Nanobody mutations against UPF0147 protein EU530_00830

The binder covers a largely helical surface of UPF0147 protein EU530_00830, rich in charged and polar side chains. It is a nanobody, with three binding loops (CDR1 to CDR3) on a supporting framework. All structures and binding outcomes here are computed predictions, not measurements.

Target sequence: MPRKTKKQISEEITETLEQANYLLDQISGDNSVPRNIRRVTGEATEAINNDEESPAVNASNAISLLDDLSQDPNCPLHTRTRIYQILSLLEQIKD

Starting binder: QVQLVESGGALVQPGGSLRLSCAASGFTVSSYIMRWYRQAPGKEREWVATIYKKRGLTAYEDSVKGRFTISRDDARNTVYLQMNSLKPEDTAVYYCAKWEYSSYSGEIDHSWGQGTQVTVSS

In silico complex, binder last:
């Protein structure tokens, strides 16, 4: 496989972050989702959009927050599915 | 004091375009997550679009993807929503919001504007 260019890597990170932000917004903006879950997804949103760190550091911090949620027995099935999708996206971000 | 003032709402024909503006004061829009919501009569307020902090990443609700664009002018401290290919189902009061998260209460607590009416009617 040929190596990706810096431009290709940057574009993939941007696309991945856009999708992660979308899924996080669906959870945090859904009033039917339990408050503690909306709170942690809000913290994850702040983490991945931190202007002072790299995308990889941001992703790592958000993964830590969301891992706990994925194991919460009070997390609705549809929300847990979205959390797993977000985790999968964030794990792709490496610098 | 935080203030958000929406403008640009109008009556338009289906297929038309509008640009909504949200003039902000009391804070810097590029330092916060900013959103547009809309509320049709008899319905819950629904999320439309988000623009994230200085990097300017964006996200859209599925029904508006490809038709609406959220943007920001940092020099004017203003957030925009460009709405193209408008449909009757886009009829609503549109609200600009500063996204706020309270770790104390565990709530997402938006600062809201008063809204601007968009009506798409033949």
């Amino acid at each position: 496989m040929p190596r990706k260019t810096k431009k290709q890597i940057s574009e993939e990170i941007t696309e991945t972050l856009e999708q992660a932000n979308y899924l996080l917004d669906q959870i945090s903006g859904d009033n039917s989702v339990p408050r503690n879950i909306r709170r942690v997804t809000g913290e994850a949103t702040e983490a991945i959009n931190n202007d002072e760190e790299s995308p990889a550091v941001n992703a790592s911090n958000a993964i830590s927050l969301l891992d706990d949620l994925s194991q919460d027995p009070n997390c609705p099935l549809h929300t847990r599915t979205r959390i797993y999708q977000i985790l999968s996206l964030l794990e792709q971000i490496k610098d | 004091q935080v203030q958000l003032v929406e403008s640009g709402g109008a009556l338009v024909q289906p297929g038309g375009s509008l640009r909504l503006s949200c003039a902000a004061s009391g804070f810097t829009v590029s330092s916060y997550i900013m959103r547009w919501y809309r509320q049709a009569p008899g319905k819950e307020r629904e999320w439309v679009a988000t623009i994230y902090k200085k990097r300017g990443l964006t996200a859209y609700e599925d029904s508006v993807k490809g038709r609406f664009t959220i943007s920001r002018d940092d020099a004017r401290n203003t957030v925009y929503l460009q709405m193209n290919s408008l449909k009757p189902e886009d009829t609503a009061v549109y609200y600009c919001a500063k996204w706020e998260y309270s770790s104390y209460s565990g709530e997402i607590d938006h600062s809201w504007g008063q809204g601007t009416q968009v009506t798409v009617s033949s």

Numbering runs sequentially along each chain, not by an antibody scheme. Each candidate mutates the working design, meaning the best binder so far.

1. Problem: Binder Arg35, in CDR1, forms a salt bridge with target Asp25. If the R35W variant were built, would it beat the starting design? Solution: Probably not; it is predicted to fall short and is dropped. No reliable pose emerges, plausibly because tryptophan adds bulk and removes the charge that matches Asp25.

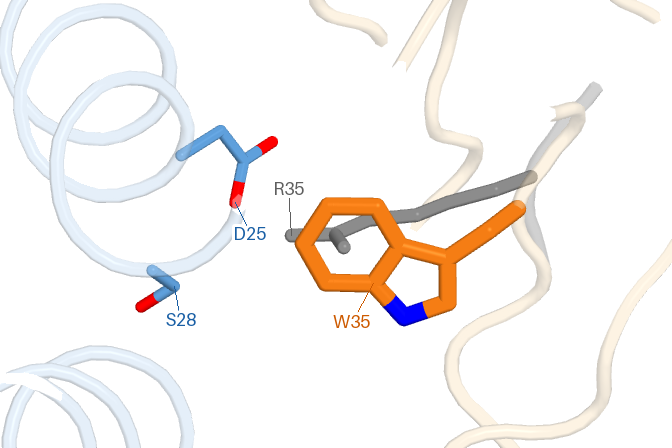
R35W, with the old side chain in grey, the new one in orange, and target Asp25 and Ser28 in blue. Here and below, any dashes link polar atoms that lie close in one sampled model; only those that persist from model to model count as bonds in the text.

2. Problem: Binder Glu107, in CDR3, makes a salt bridge with target Arg38. Does E107D favour binding or disfavour it? Solution: Neither, by prediction, so Glu107 stays. The shorter aspartate keeps the bridge, suggesting that either acid serves. New contacts elsewhere, including a salt bridge from binder Lys65 to target Glu15, bring no evident advantage.

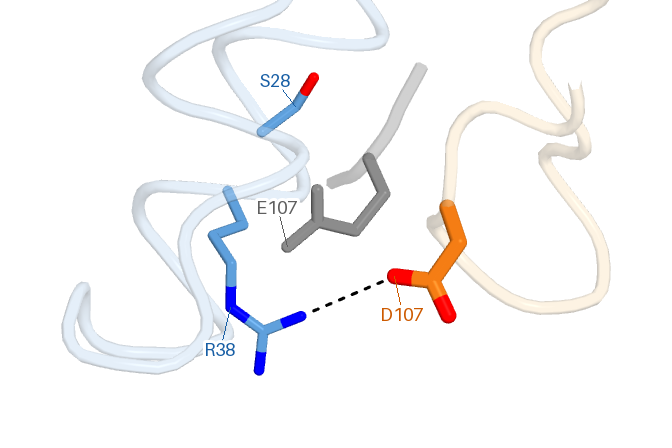
E107D beside target Ser28 and Arg38, with the old binder laid onto the new pose.

3. Problem: R35Y replaces the binder arginine that pairs with target Asp25. Does it leave binding intact? Solution: No, it impairs predicted binding, and Arg35 stays. The variant cannot be placed with confidence. Both neutral aromatics fall short here, which points to the positive charge as the useful feature.

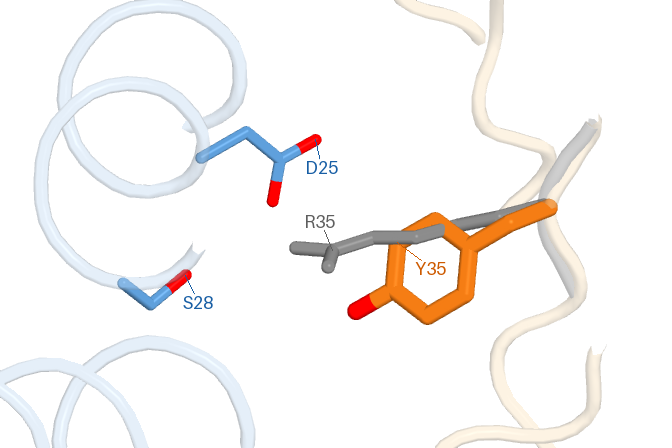
R35Y laid onto the earlier design's pose, beside target Asp25 and Ser28.

4. Problem: Binder Gly106, in CDR3, only grazes target Arg35 and Arg39. Is it true, as a colleague thinks, that the G106D variant binds more poorly than the working design? Solution: No, it is predicted to bind more strongly, and G106D is carried forward. Contact with both arginines remains light. Binder Leu57 gains packing against target Glu18, while binder Tyr101 loses a hydrogen bond to the backbone of target Arg39. Attraction between the new acid and the nearby arginines may explain the gain.

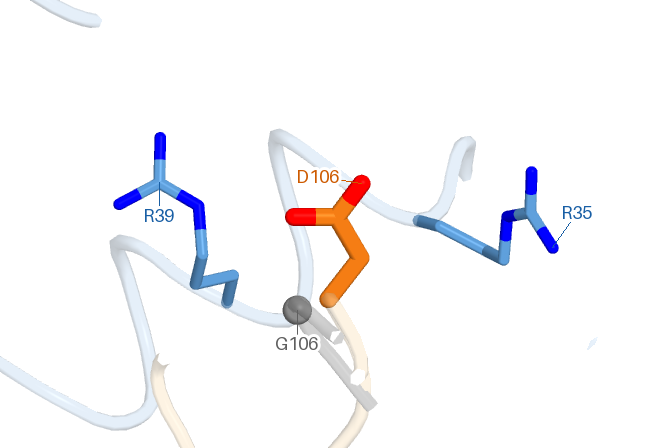
G106D with target Arg35 and Arg39.

5. Problem: Binder Glu100, in CDR3, has no consistent contact with the target. True or false: E100S would cost some binding. Solution: True, predicted binding falls, so Glu100 remains. The pose becomes uncertain, and direct contacts do not explain the loss. Glutamate might help shape the loop.

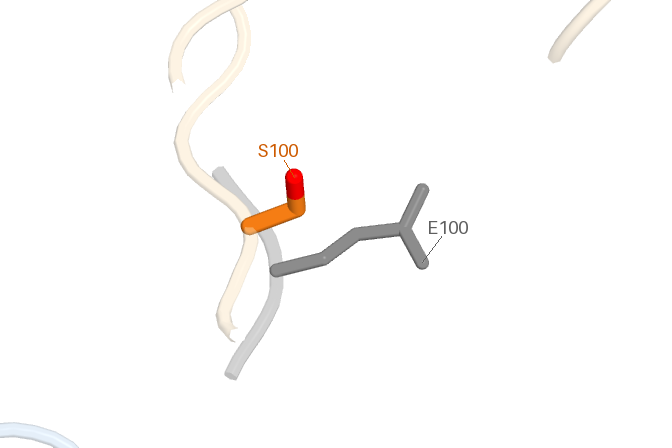
E100S, with no target residue close enough to be drawn.

6. Problem: Binder Tyr52, in CDR2, rests against target Asn21 and Asn49 and hydrogen-bonds to Asp25. Say whether Y52N leaves binding better or worse. Solution: Far worse in the prediction, so it is discarded. No dependable complex is found. Asparagine can form hydrogen bonds, but probably lacks the reach and broad surface of tyrosine.

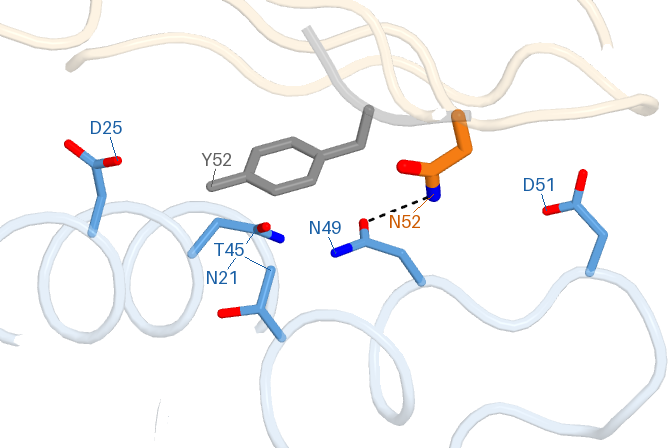
Y52N among target Asn21, Asp25, Thr45, Asn49 and Asp51.

7. Problem: Binder Thr50, in CDR2, hydrogen-bonds to target Asp25. Assuming the T50I variant were built, would it beat the working design? Solution: Probably not; it is predicted to fall far short, and Thr50 stays. Its placement is unresolved. Isoleucine has no hydroxyl, so it would likely leave a charged group facing hydrocarbon instead of a bonding partner.

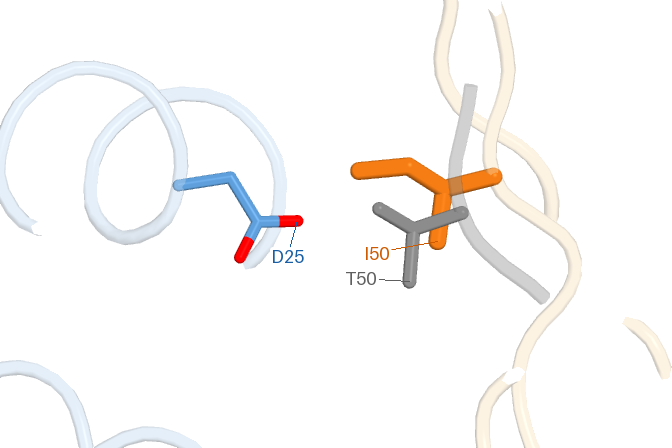
T50I next to target Asp25.

8. Problem: Binder Thr58, in CDR2, makes only marginal contact with target Glu18. Does T58Y favour binding or disfavour it? Solution: It strongly disfavours modelled binding and is set aside. There is no trustworthy pose, and so faint a contact cannot explain so large a loss. The ring may disturb the loop.

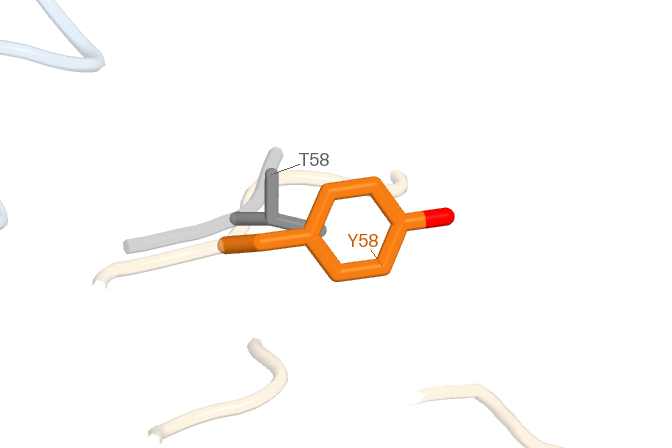
T58Y, with no target residue within drawing range.

9. Problem: Binder Leu57, in CDR2, lies against target Leu17 and Glu18. Does L57T leave binding intact? Solution: No, predicted binding is badly impaired, so Leu57 is retained. The variant finds no clear position. Smaller, more polar threonine presumably covers less of target Leu17 and the carbon stem of Glu18.

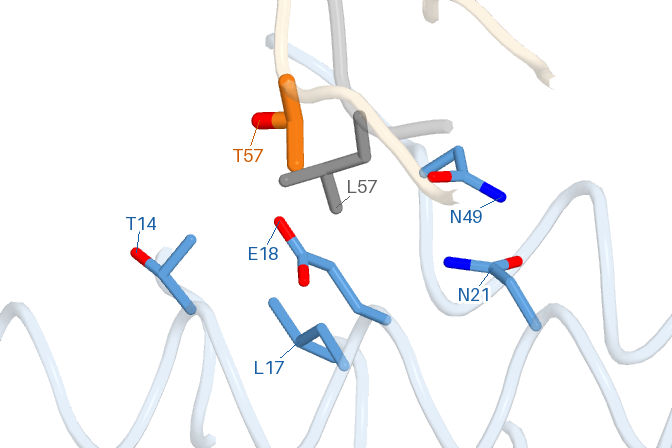
L57T among target Thr14, Leu17, Glu18, Asn21 and Asn49.

10. Problem: Y52S replaces the binder tyrosine that contacts target Asn21, Asp25 and Asn49. A colleague expects poorer binding; do you agree? Solution: Yes, computed binding is far poorer, and Tyr52 stays. No convincing pose results. Serine keeps a hydroxyl, but without the ring it probably can neither reach Asp25 nor cover the asparagines.

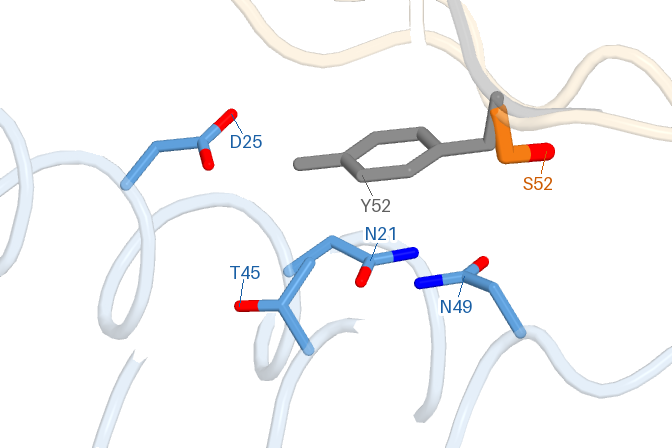
Y52S laid onto the earlier design's pose, with target Asn21, Asp25, Thr45 and Asn49.

11. Problem: Binder Arg55, in CDR2, brushes target Thr14, Leu17, Asp51 and Pro55. True or false: R55H would cost some binding. Solution: True, a loss is predicted, and the mutation is dropped. The bound arrangement is in doubt. Shorter and mostly neutral, histidine may forfeit a loose attraction to target Asp51.

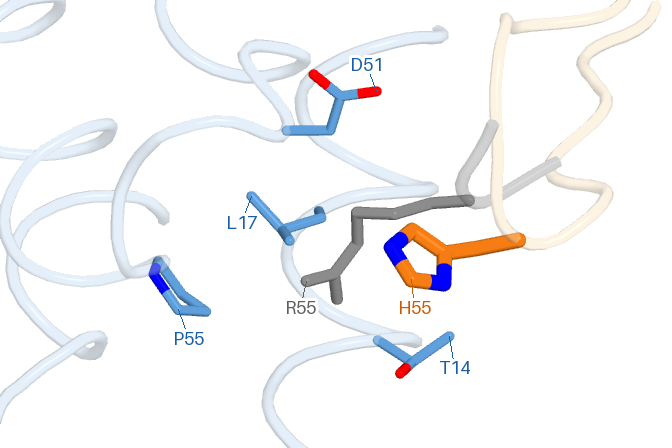
R55H with target Thr14, Leu17, Asp51 and Pro55.

12. Problem: Binder Ala59, in CDR2, sits against target Tyr22. Say whether A59W binds better or worse than the working design. Solution: Far worse, as modelled, so Ala59 remains. The complex has no reliable geometry. Tryptophan probably overfills a space suited to a methyl group.

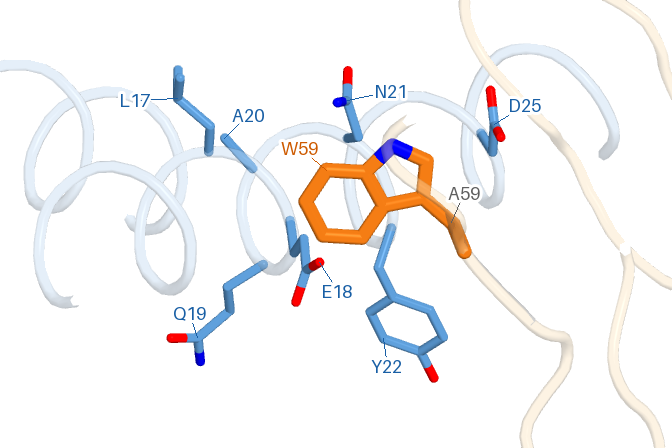
A59W laid onto the earlier design's pose, with target Leu17 through Tyr22 and Asp25.

13. Problem: Y52R removes the binder ring that covers target Asn21 and Asn49 and presents a hydroxyl to Asp25. Would this variant, once built, beat the working design? Solution: Probably not; expected binding is far weaker, and it is rejected. Its pose is unsettled. Although arginine could in principle pair with Asp25, this site seems to need tyrosine's particular shape.

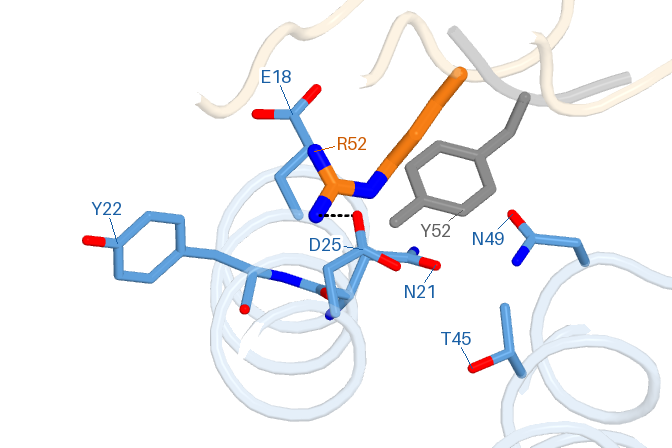
Y52R among target Glu18, Asn21, Tyr22, Asp25, Thr45 and Asn49.

14. Problem: Binder Trp99, in CDR3, presses against target Gly42, Thr45 and Glu46. Does W99Y favour binding or disfavour it? Solution: It disfavours predicted binding and is not adopted. New contacts cannot be assigned reliably. Tyrosine's rigid ring and polar tip may fit this stretch of helix poorly.

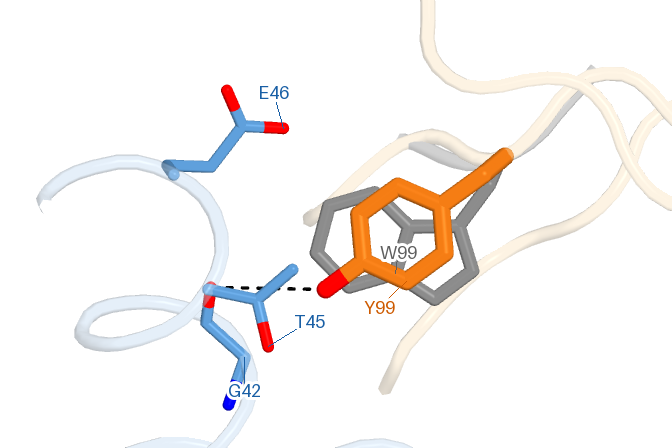
W99Y with target Gly42, Thr45 and Glu46.

15. Problem: W99M replaces the same binder tryptophan, which lies over target Gly42, Thr45 and Glu46. Does it leave binding intact? Solution: Yes, and predicted binding improves, so W99M joins G106D in the working design. Methionine only skims those residues, but binder Ile33 now packs against target Thr45 and Glu46, and binder Glu44 against target Asn31. Binder Trp47, Leu57 and Tyr101 lose packing with target Tyr22, Leu17 and Arg39, respectively. A flexible chain may let neighbours settle in a way that neither ring allows.

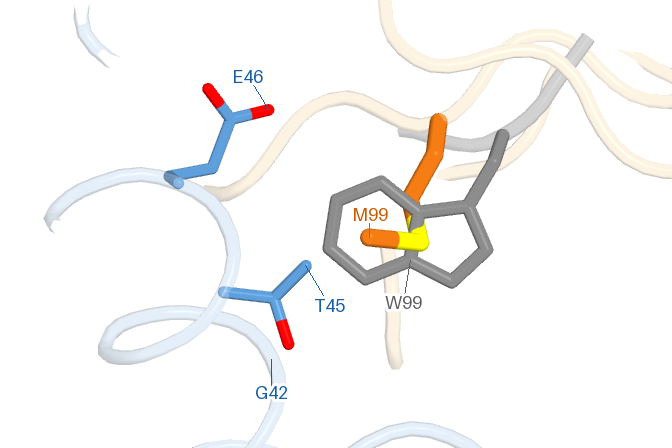
W99M with target Gly42, Thr45 and Glu46.

16. Problem: Binder Ala59 now lightly contacts target Tyr22 and Asp25. Is it true, as a colleague suspects, that the A59F variant binds more poorly? Solution: Yes, the prediction agrees, and Ala59 stays. The binder adopts a different pose, with Phe59 against target Glu43, Glu46 and Leu65. As with tryptophan, the original site probably lacks room for a ring.

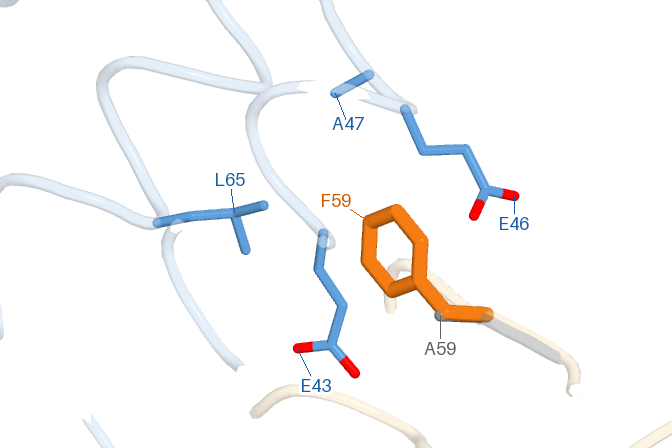
A59F with target Glu43, Glu46, Ala47 and Leu65, the old binder laid onto the new pose.

17. Problem: Binder Tyr101, in CDR3, packs against target Gly42, Glu43 and Glu46. True or false: Y101M would cost some binding. Solution: False; a large gain is predicted, and Y101M is kept. Methionine meets the same residues. Binder Leu57 regains packing with target Leu17, while the backbone of binder Arg45 loses a hydrogen bond to target Asn31. These contacts do not explain the size of the gain, though methionine may mould more closely to the helix where glycine leaves room.

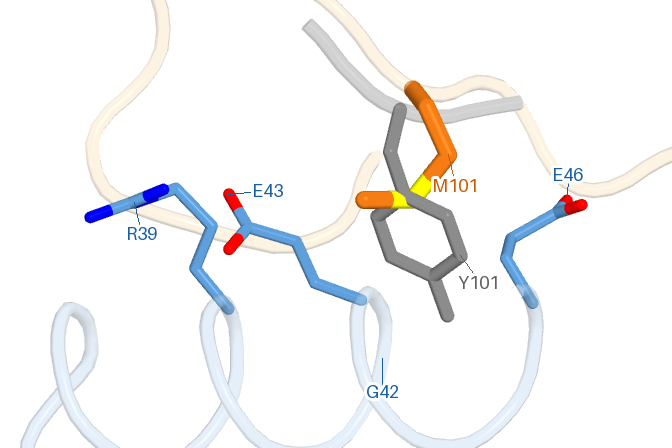
Y101M with target Arg39, Gly42, Glu43 and Glu46.

The best design overall is G106D/W99M/Y101M. Its interface is confidently modelled, and it is predicted to bind far better than the start.

Final binder: QVQLVESGGALVQPGGSLRLSCAASGFTVSSYIMRWYRQAPGKEREWVATIYKKRGLTAYEDSVKGRFTISRDDARNTVYLQMNSLKPEDTAVYYCAKMEMSSYSDEIDHSWGQGTQVTVSS

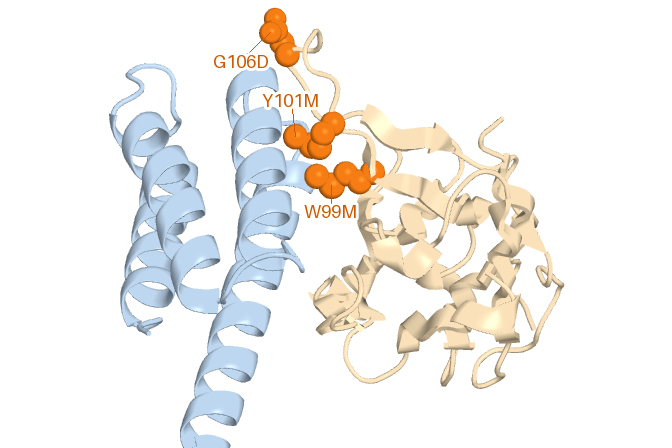
The whole final complex, with the target pale blue, the binder pale orange and the side chains of G106D/W99M/Y101M as orange spheres.

For this target, the predictions favour a binder that surrounds target Asp25 with polar partners: a positive arginine at binder position 35, a small hydroxyl-bearing threonine at 50 and tyrosine at 52, whose ring also covers target Asn21, Thr45 and Asn49. Nearby, they favour hydrophobic Leu57 against target Leu17 and Glu18, and small Ala59 against target Tyr22.

In CDR3, they favour flexible methionines at 99 and 101 over the helix around target Gly42, and acids at 106 and 107 near the target's arginines. In the final model, binder Glu107 pairs with target Arg35.

The predictions argue against aromatics at binder positions 35, 58 and 59, tyrosine at 99, and giving up Thr50, Tyr52 or Leu57. They also favour keeping binder Arg55 and Glu100, a reminder that a residue with little direct contact is not necessarily free to change.